# Editing a minibinder against the molybdopterin synthase catalytic subunit

The target is the molybdopterin synthase catalytic subunit from Rheinheimera.

Target sequence: MPSAPADYQLICRIQHDDFSLEQEYQALLRPDCGAVVLFSGLVREQFQAEPADSLQALELEHYPGMTERAITAIAEQAATRFNVRTITVIHRVGLLSTGAQIVLVGVASAHRADAFSACELIMDFLKNQVPIWKKAHFHSQAQWVDAKATDQAAAARWVQENTL

Starting minibinder: QSAIERFIARVQRIADQTPGDSESRQIMLALIRKMKELLPDTQSPSARNRRGALAQLRRTRAFTMRFLREYLEEQRAAQ

Predicted starting complex, target first:
């Protein structure tokens, strides 16, 4: 049975600039929370036909206001299903080089199961339901980033359960 | 005219009927622009770029449909 939403704090930022994992970790610490989960998504090294044609940058575009509302709705779904106190979602946009931080999802909760589950739900939905467009720039050409079937299946499991 | 082009035209018609200074109209126009940007790349000679463009176009269309449903529900509730 889903619990009633508790008071929770959402920190949602869409930004070009990098962010500090240490600062965001410290911002998540609360006396009444025994668990903090952080997930960091990074630009992974990729190659085209040959190793010399490596990924130069991942380009991310959003529409201000619209993207933040979509992320807020996802956080509310997580807070409805799981007993969490703080959710942080920071997503970068613009040109990001290989190895750069893309996204941070942080969750603080009294117990670890809520933090793990909320973080996983948030990431699964971010990949499929948030209007952020991705283009990969290689030496030879730019390419729109494909969706993976596993990403669709991961998001669908939360919807098909009808737990909200 | 393809199915996606018909969908874009439908969103344009809804935007045309939406007050000109509203945030909702501006969001519709931005989504239309993005879908038009993606559309040529669904015919890219690169198979990976074609798949990526199709995937992002489908996601954009799905988000646009969800946005329009919520917008229309809000309009009915305001009456």
């Amino acid at each position: 049975m889903p619990s009633a939403p508790a008071d929770y704090q959402l920190i949602c930022r869409i930004q070009h600039d990098d962010f500090s994992l240490e600062q965001e970790y410290q911002a998540l610490l609360r006396p009444d929370c025994g668990a903090v989960v952080l997930f960091s998504g990074l630009v992974r090294e990729q190659f085209q036909a040959e190793p010399a044609d490596s990924l130069q940058a991942l380009e991310l575009e959003h529409y201000p206001g619209m993207t933040e509302r979509a992320i807020t709705a996802i956080a509310e779904q997580a807070a409805t299903r799981f007993n969490v106190r703080t959710i942080t979602v920071i997503h970068r946009v613009g040109l990001l080089s290989t190895g750069a931080q893309i996204v941070l999802v942080g969750v603080a909760s009294a117990h670890r199961a809520d933090a793990f589950s909320a973080c996983e739900l948030i990431m699964d939905f971010l990949k499929n339901q948030v209007p952020i467009w991705k283009k990969a720039h290689f030496h030879s050409q730019a390419q729109w980033v494909d969706a993976k079937a596993t990403d669709q299946a991961a998001a669908a499991r939360w919807v098909q359960e009808n737990t909200l | 005219q393809s199915a996606i082009e018909r969908f874009i035209a439908r969103v344009q018609r809804i935007a045309d009927q939406t007050p000109g200074d509203s945030e909702s109209r501006q969001i519709m126009l931005a989504l239309i622009r993005k879908m038009k940007e993606l559309l040529p790349d669904t015919q890219s000679p690169s198979a990976r770029n074609r798949r990526g463009a199709l995937a992002q176009l489908r996601r954009t269309r799905a988000f646009t449909m969800r946005f329009l449903r919520e917008y229309l529900e809000e309009q009915r509730a305001a009456q």

Every structure and every change in binding described here is a computer prediction, not a laboratory measurement.

## Helix 3 and the loop leading into it

Step 1. How does a binder carrying S46A and R48G compare with the starting design in its affinity for the target?

Prediction: It outperforms the starting design. The binder's R48, in helix 3, hydrogen bonds to target Q48 and rests against target Q143. Glycine gives up both interactions and only grazes target Q143 and W144. Binder position 46, in the preceding loop, makes little contact as either serine or alanine. The contacts do not explain the gain, and neither edit can take the credit alone. Both are carried into the parent sequence, the best design so far, on which each new step builds.

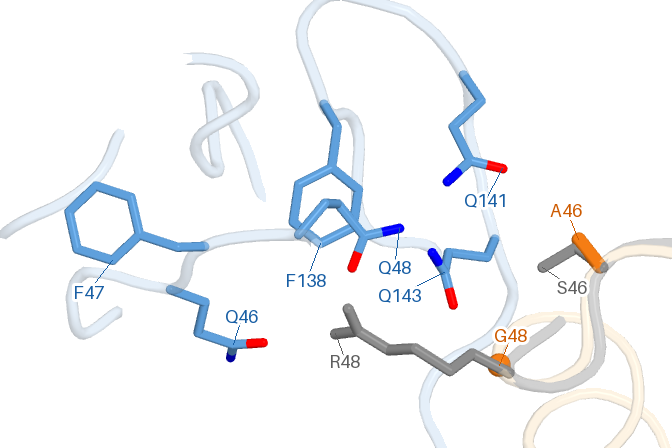
R48G and S46A near target Q48, Q141 and Q143, with old side chains in gray, new ones in orange and target residues in blue. The close-ups each come from a single predicted structure, whose polar contacts are dashed; some don't hold up in repeat predictions, and the text doesn't count them.

Step 2. Can the F63L variant out-bind the parent sequence?

Prediction: No, it falls short. The binder's F63, farther along helix 3, lies against target M66 and P131, a nonpolar surface well suited to an aromatic ring. Leucine keeps P131 but trades M66 for the polar target Q129, and binder Q56 stops packing against target K134. The smaller side chain probably cannot span the same patch. F63 stays.

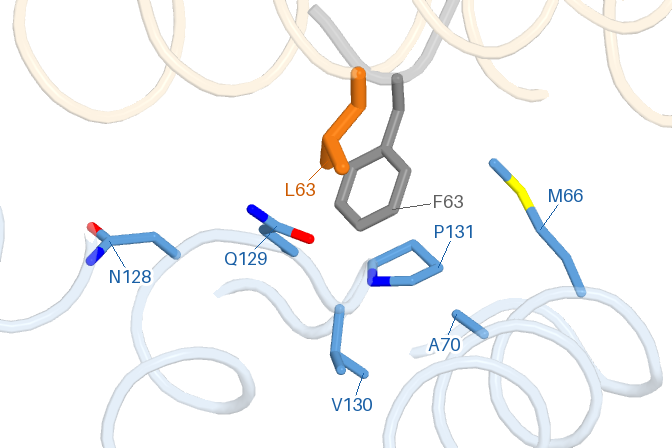
F63L with target M66, Q129 and P131.

Step 3. Does combining A53M with R66G reduce binding to the target?

Prediction: Yes, it reduces it. Both edits are in helix 3. Methionine at 53 sits against target W144, as alanine does, while glycine at 66 gives up a light touch on target Q129. Elsewhere, binder D41 loses its hydrogen bond and packing with W144, and binder Q56 loses its hydrogen bond to the backbone of target K134. Methionine may crowd the tryptophan, or glycine may loosen the helix, but the pair does not separate these effects. Neither edit is kept.

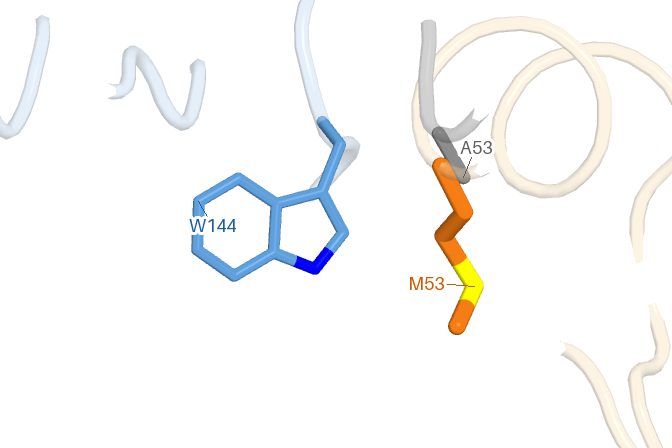
A53M beside target W144.

## Helix 2 and target W144

Step 4. How does the affinity of the D41L variant compare with that of the parent sequence?

Prediction: It falls far short. The binder's D41, in helix 2, both hydrogen bonds to target W144 and packs against it. Leucine might seem a natural partner for tryptophan, but its side chain cannot accept a hydrogen bond, and here it hardly reaches the ring. Binder E37 and A53 also lose their packing with W144, and binder N49 loses its hydrogen bond to that residue's backbone. The aspartate appears to hold this whole cluster in register, and it stays.

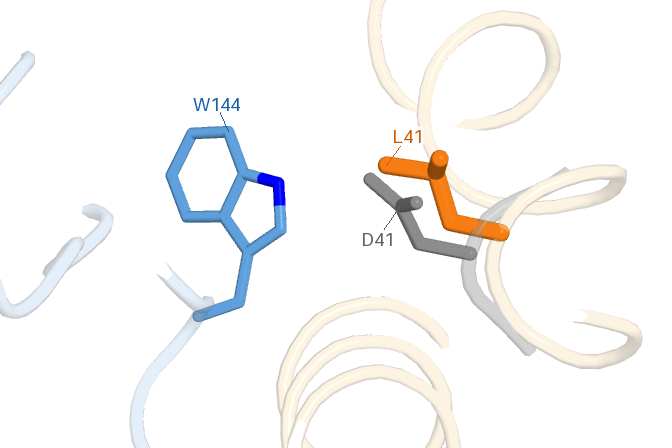
D41L beside target W144.

Step 5. Can a variant with L38F and R51Q bind more tightly than the parent sequence?

Prediction: No, it trails by a wide margin. In helix 2, binder L38 rests on target W144, and phenylalanine extends that contact to target W133. In helix 3, binder R51 forms a salt bridge with target D146, which neutral glutamine only brushes. Binder I27 also leaves target Y63, and binder Q56 loses its packing and backbone hydrogen bond with target K134. The cost could come from the missing charge, from a bulky ring displacing its neighbors, or from both. The pair is dropped.

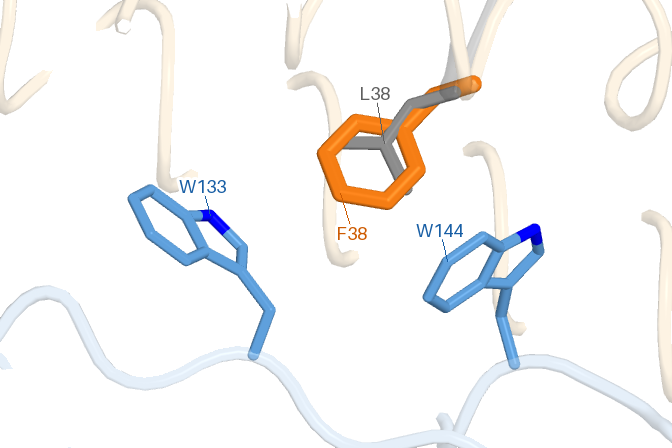
L38F with target W133 and W144.

Step 6. Does E37F weaken binding to the target?

Prediction: Yes, severely. The binder's E37, in helix 2, lies against target W144 and close to the like charge of target E61. On paper, phenylalanine removes a repulsion and offers the tryptophan an aromatic partner. Yet the variant cannot be placed reliably on the target, so there are no new contacts to interpret. E37 stays.

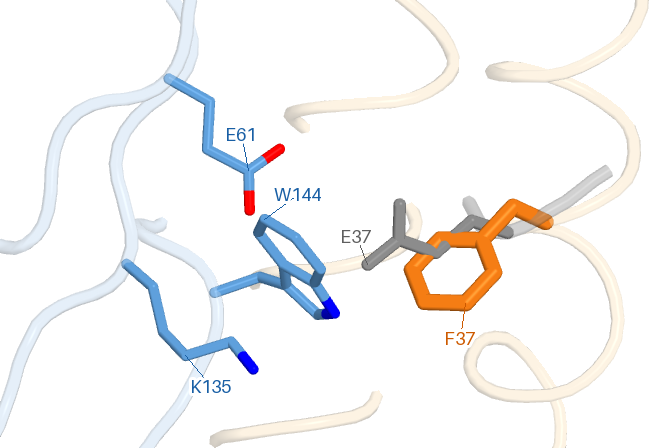
E37F with target E61, K135 and W144.

## Around target E61, M66 and R69

Step 7. How does the S24D variant measure up to the parent sequence in affinity?

Prediction: It comes out ahead. The binder's S24, in helix 2, has no consistent contact with the target. Aspartate forms a salt bridge with target R69, which already pairs with binder E23 in the starting design. Arginine's broad, positively charged tip can engage neighboring carboxylates, a plausible source of the gain. S24D joins the parent sequence.

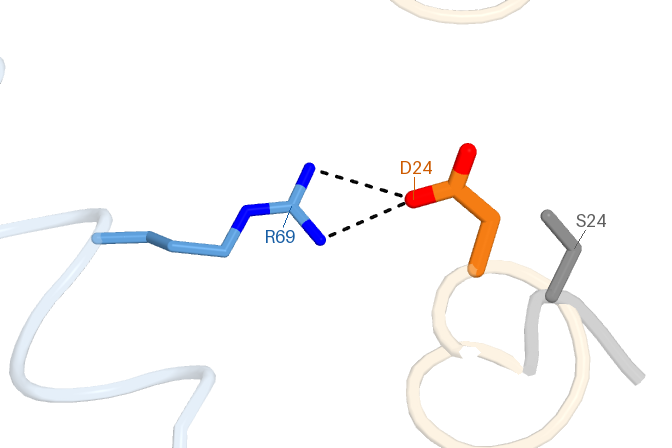
S24D beside target R69.

Step 8. With D24 in place, can the F63L variant out-bind the parent sequence?

Prediction: No, it falls well short. As in step 2, leucine in helix 3 contacts target Q129 and P131 and gives up target M66. This time binder Q56 loses its packing against target W133. The same shift in two backgrounds strengthens the inference that the ring's reach to M66 matters. F63 is retained.

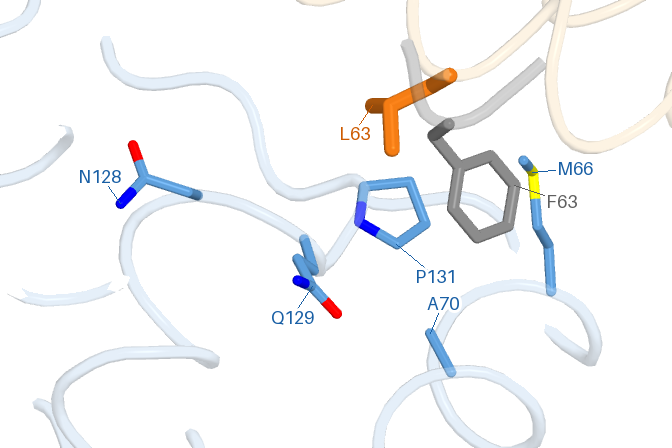
F63L with target M66, A70, Q129 and P131.

Step 9. Does E37K reduce binding to the target?

Prediction: Yes, it reduces it greatly. Lysine turns the like-charge pairing between helix 2 and target E61 into a salt bridge and still lies against target W144. Binder Q56 gains contact with W144 too. Over on helix 3, however, binder R51 loses its salt bridge with target D146, as it does in step 5. That loss may outweigh the local gains, and it shows why a charge swap has to be judged across the whole interface. The edit is dropped.

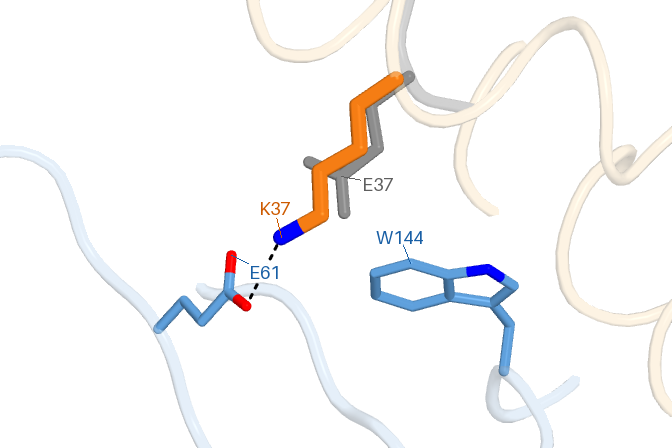
E37K with target E61 and W144.

Step 10. How does the I27F variant compare with the parent sequence in affinity?

Prediction: It outperforms the parent sequence. The binder's I27, in helix 2, sits against target Y63 and M66. Phenylalanine keeps those partners and also reaches target G65 and R69. Because glycine has no side chain, it can leave room for a flat ring to settle near the backbone. Fuller coverage of this surface probably accounts for the gain. I27F is carried forward.

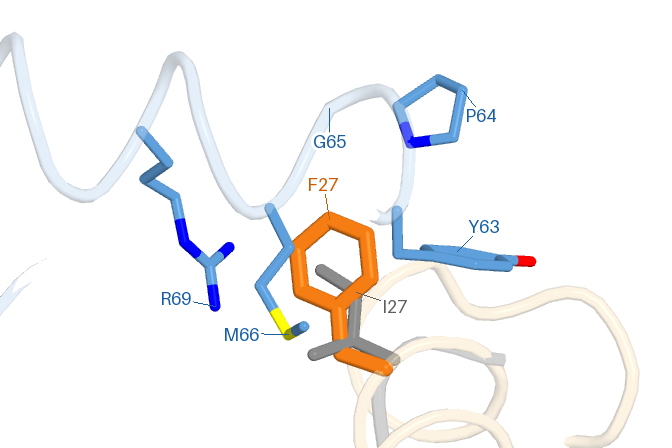
I27F with target Y63, G65, M66 and R69.

## Between target E61 and the tryptophans

Step 11. Can the K34M variant bind more tightly than the parent sequence?

Prediction: No, it is much weaker. The binder's K34, in helix 2, packs against target W133 while its charged tip forms a salt bridge with target E61. Methionine preserves the packing but cannot make the bridge. Binder E37 also ends up away from E61, yet easing that repulsion does not rescue the design. The positive charge seems to be what matters, so K34 stays.

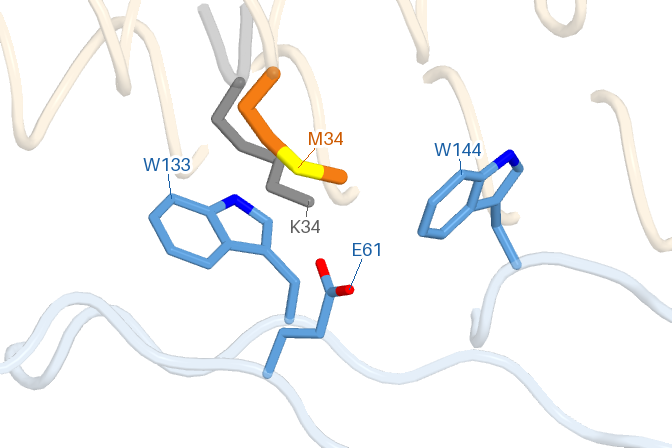
K34M with target E61, W133 and W144.

Step 12. Do K34L and D41N together weaken binding?

Prediction: Yes, by a large margin. Both edits are in helix 2. Leucine removes the charge that pairs with target E61, and asparagine neutralizes the aspartate that hydrogen bonds to target W144. The modelled complex is too uncertain to show what either new residue touches. Step 11 suggests that losing the lysine could be enough, which leaves the effect of D41N alone unknown. Neither edit is kept.

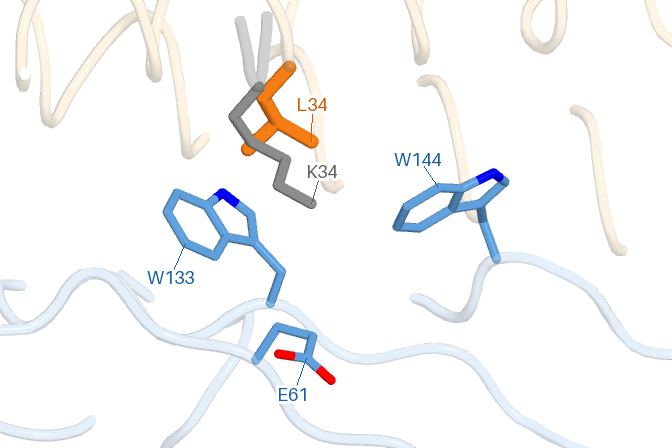
K34L with target E61, W133 and W144.

Step 13. How does a variant with E37W and D41I fare against the parent sequence in affinity?

Prediction: It falls far behind. Both acidic residues in helix 2 pack against target W144, whereas their hydrophobic replacements only skim it, and the hydrogen bond from position 41 disappears. Binder L31 loses contact with target W133, although binder F63 gains target A70. The edits cannot be separated here, but they echo steps 4 and 6: greasier side chains at these positions do not appear to grip the tryptophan better. Both are discarded.

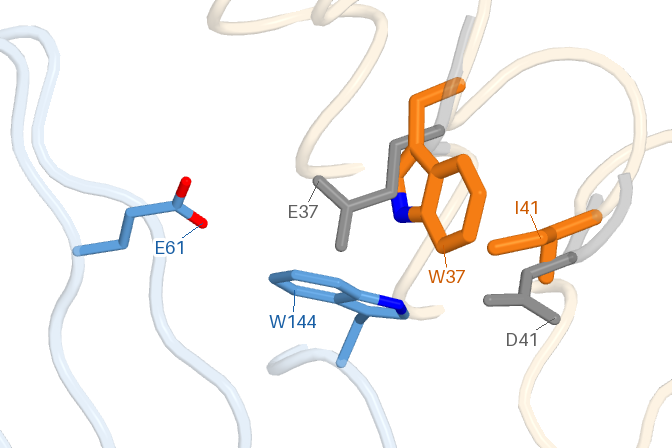
E37W and D41I with target E61 and W144.

## On either side of target M66

Step 14. Can the F27L variant out-bind the parent sequence?

Prediction: No, it falls short. Leucine in helix 2 touches target Y63 and M66, much as the original isoleucine does, but misses G65 and R69. Binder D24 also loses its salt bridge with R69, and binder L31 comes off M66. Both aliphatic residues trail phenylalanine here, suggesting that size and flatness count as well as hydrophobicity. F27 stays.

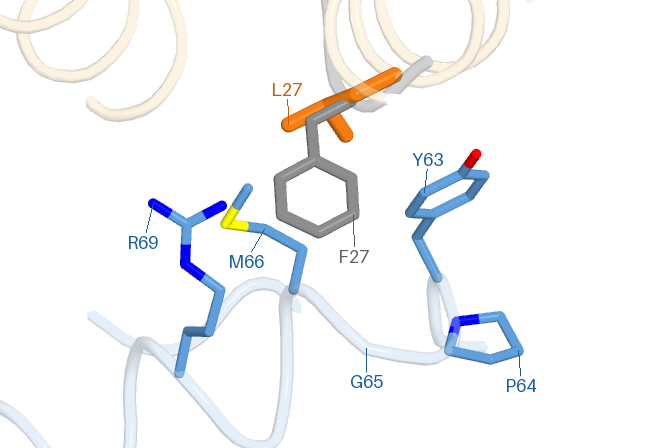
F27L with target Y63, G65, M66 and R69.

Step 15. Does D24S reduce binding to the target?

Prediction: No, binding holds at about the same level. Restoring serine in helix 2 removes the salt bridge with target R69, and binder F27 loses its contact with that arginine too. Given step 7, the contacts do not readily explain the tie. Perhaps the aspartate matters less once F27 covers target Y63, G65 and M66. With no predicted gain from the edit, the parent sequence keeps D24.

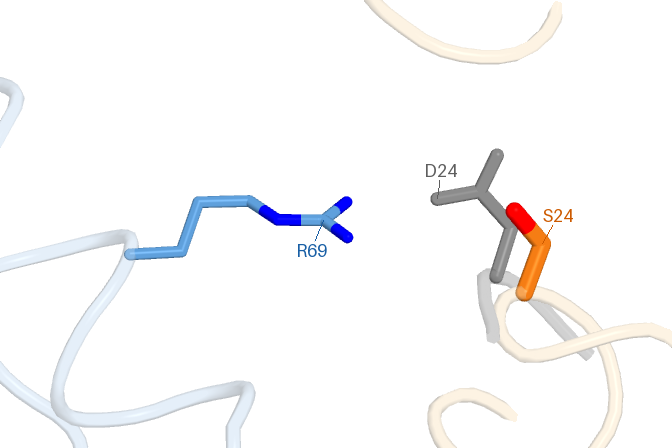
D24S beside target R69.

Step 16. How does the affinity of a variant with A55L and F63V compare with that of the parent sequence?

Prediction: It is lower. In helix 3, binder A55 fits against target D146 and A147, while leucine contacts only D146. Valine at 63 leaves both target M66 and P131 and rests on Q129 instead. The F63L results make the missing ring a likely contributor, though A55L may add a cost of its own. Both edits are dropped.

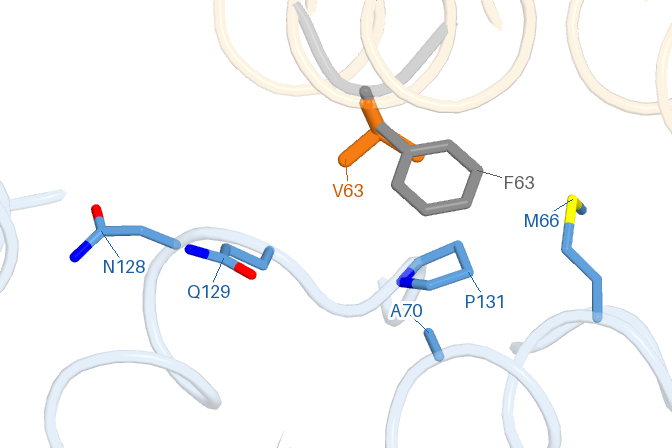
F63V with target M66, Q129 and P131.

## The whole interface

The best design is the one made in step 10, carrying S24D, I27F, S46A and R48G. It is predicted to bind far better than the starting design, and its interface is modelled with confidence.

Final minibinder: QSAIERFIARVQRIADQTPGDSEDRQFMLALIRKMKELLPDTQSPAAGNRRGALAQLRRTRAFTMRFLREYLEEQRAAQ

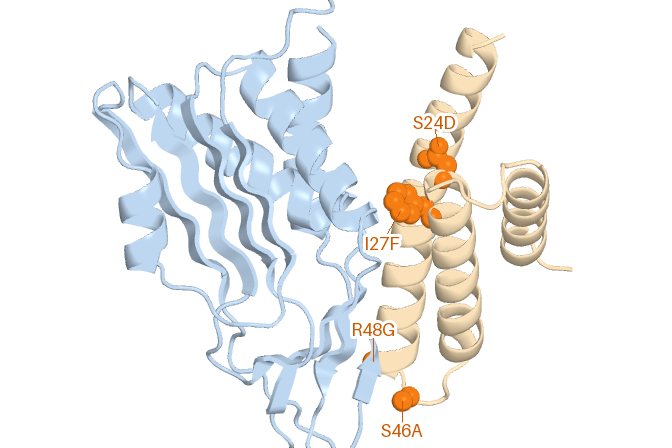
The final complex, with the target in pale blue, the binder in pale orange and side chains that differ from the start as orange spheres.

On binder helix 2, the predictions favor an aromatic ring at 27 over target Y63, G65 and M66, and a lysine at 34 that pairs with target E61 while lying against W133. Around target W144, they favor keeping binder E37, L38 and the hydrogen-bonding D41. Acids at binder positions 23 and 24 complement target R69, although D24 looks dispensable once F27 is present.

On helix 3, they favor phenylalanine at 63 across target M66 and P131, and probably arginine at 51 opposite target D146. Binder N49, Q56, R59 and R66 hydrogen bond to the target's backbone, and binder T60 to target W133. Small residues at binder positions 46, 48, 53 and 55 fare better than the alternatives tried, though only paired edits support this.

The predictions argue against replacing the rings at 27 and 63 with smaller aliphatic side chains, removing the charge at 34, reversing it at 37, or making 37 or 41 hydrophobic.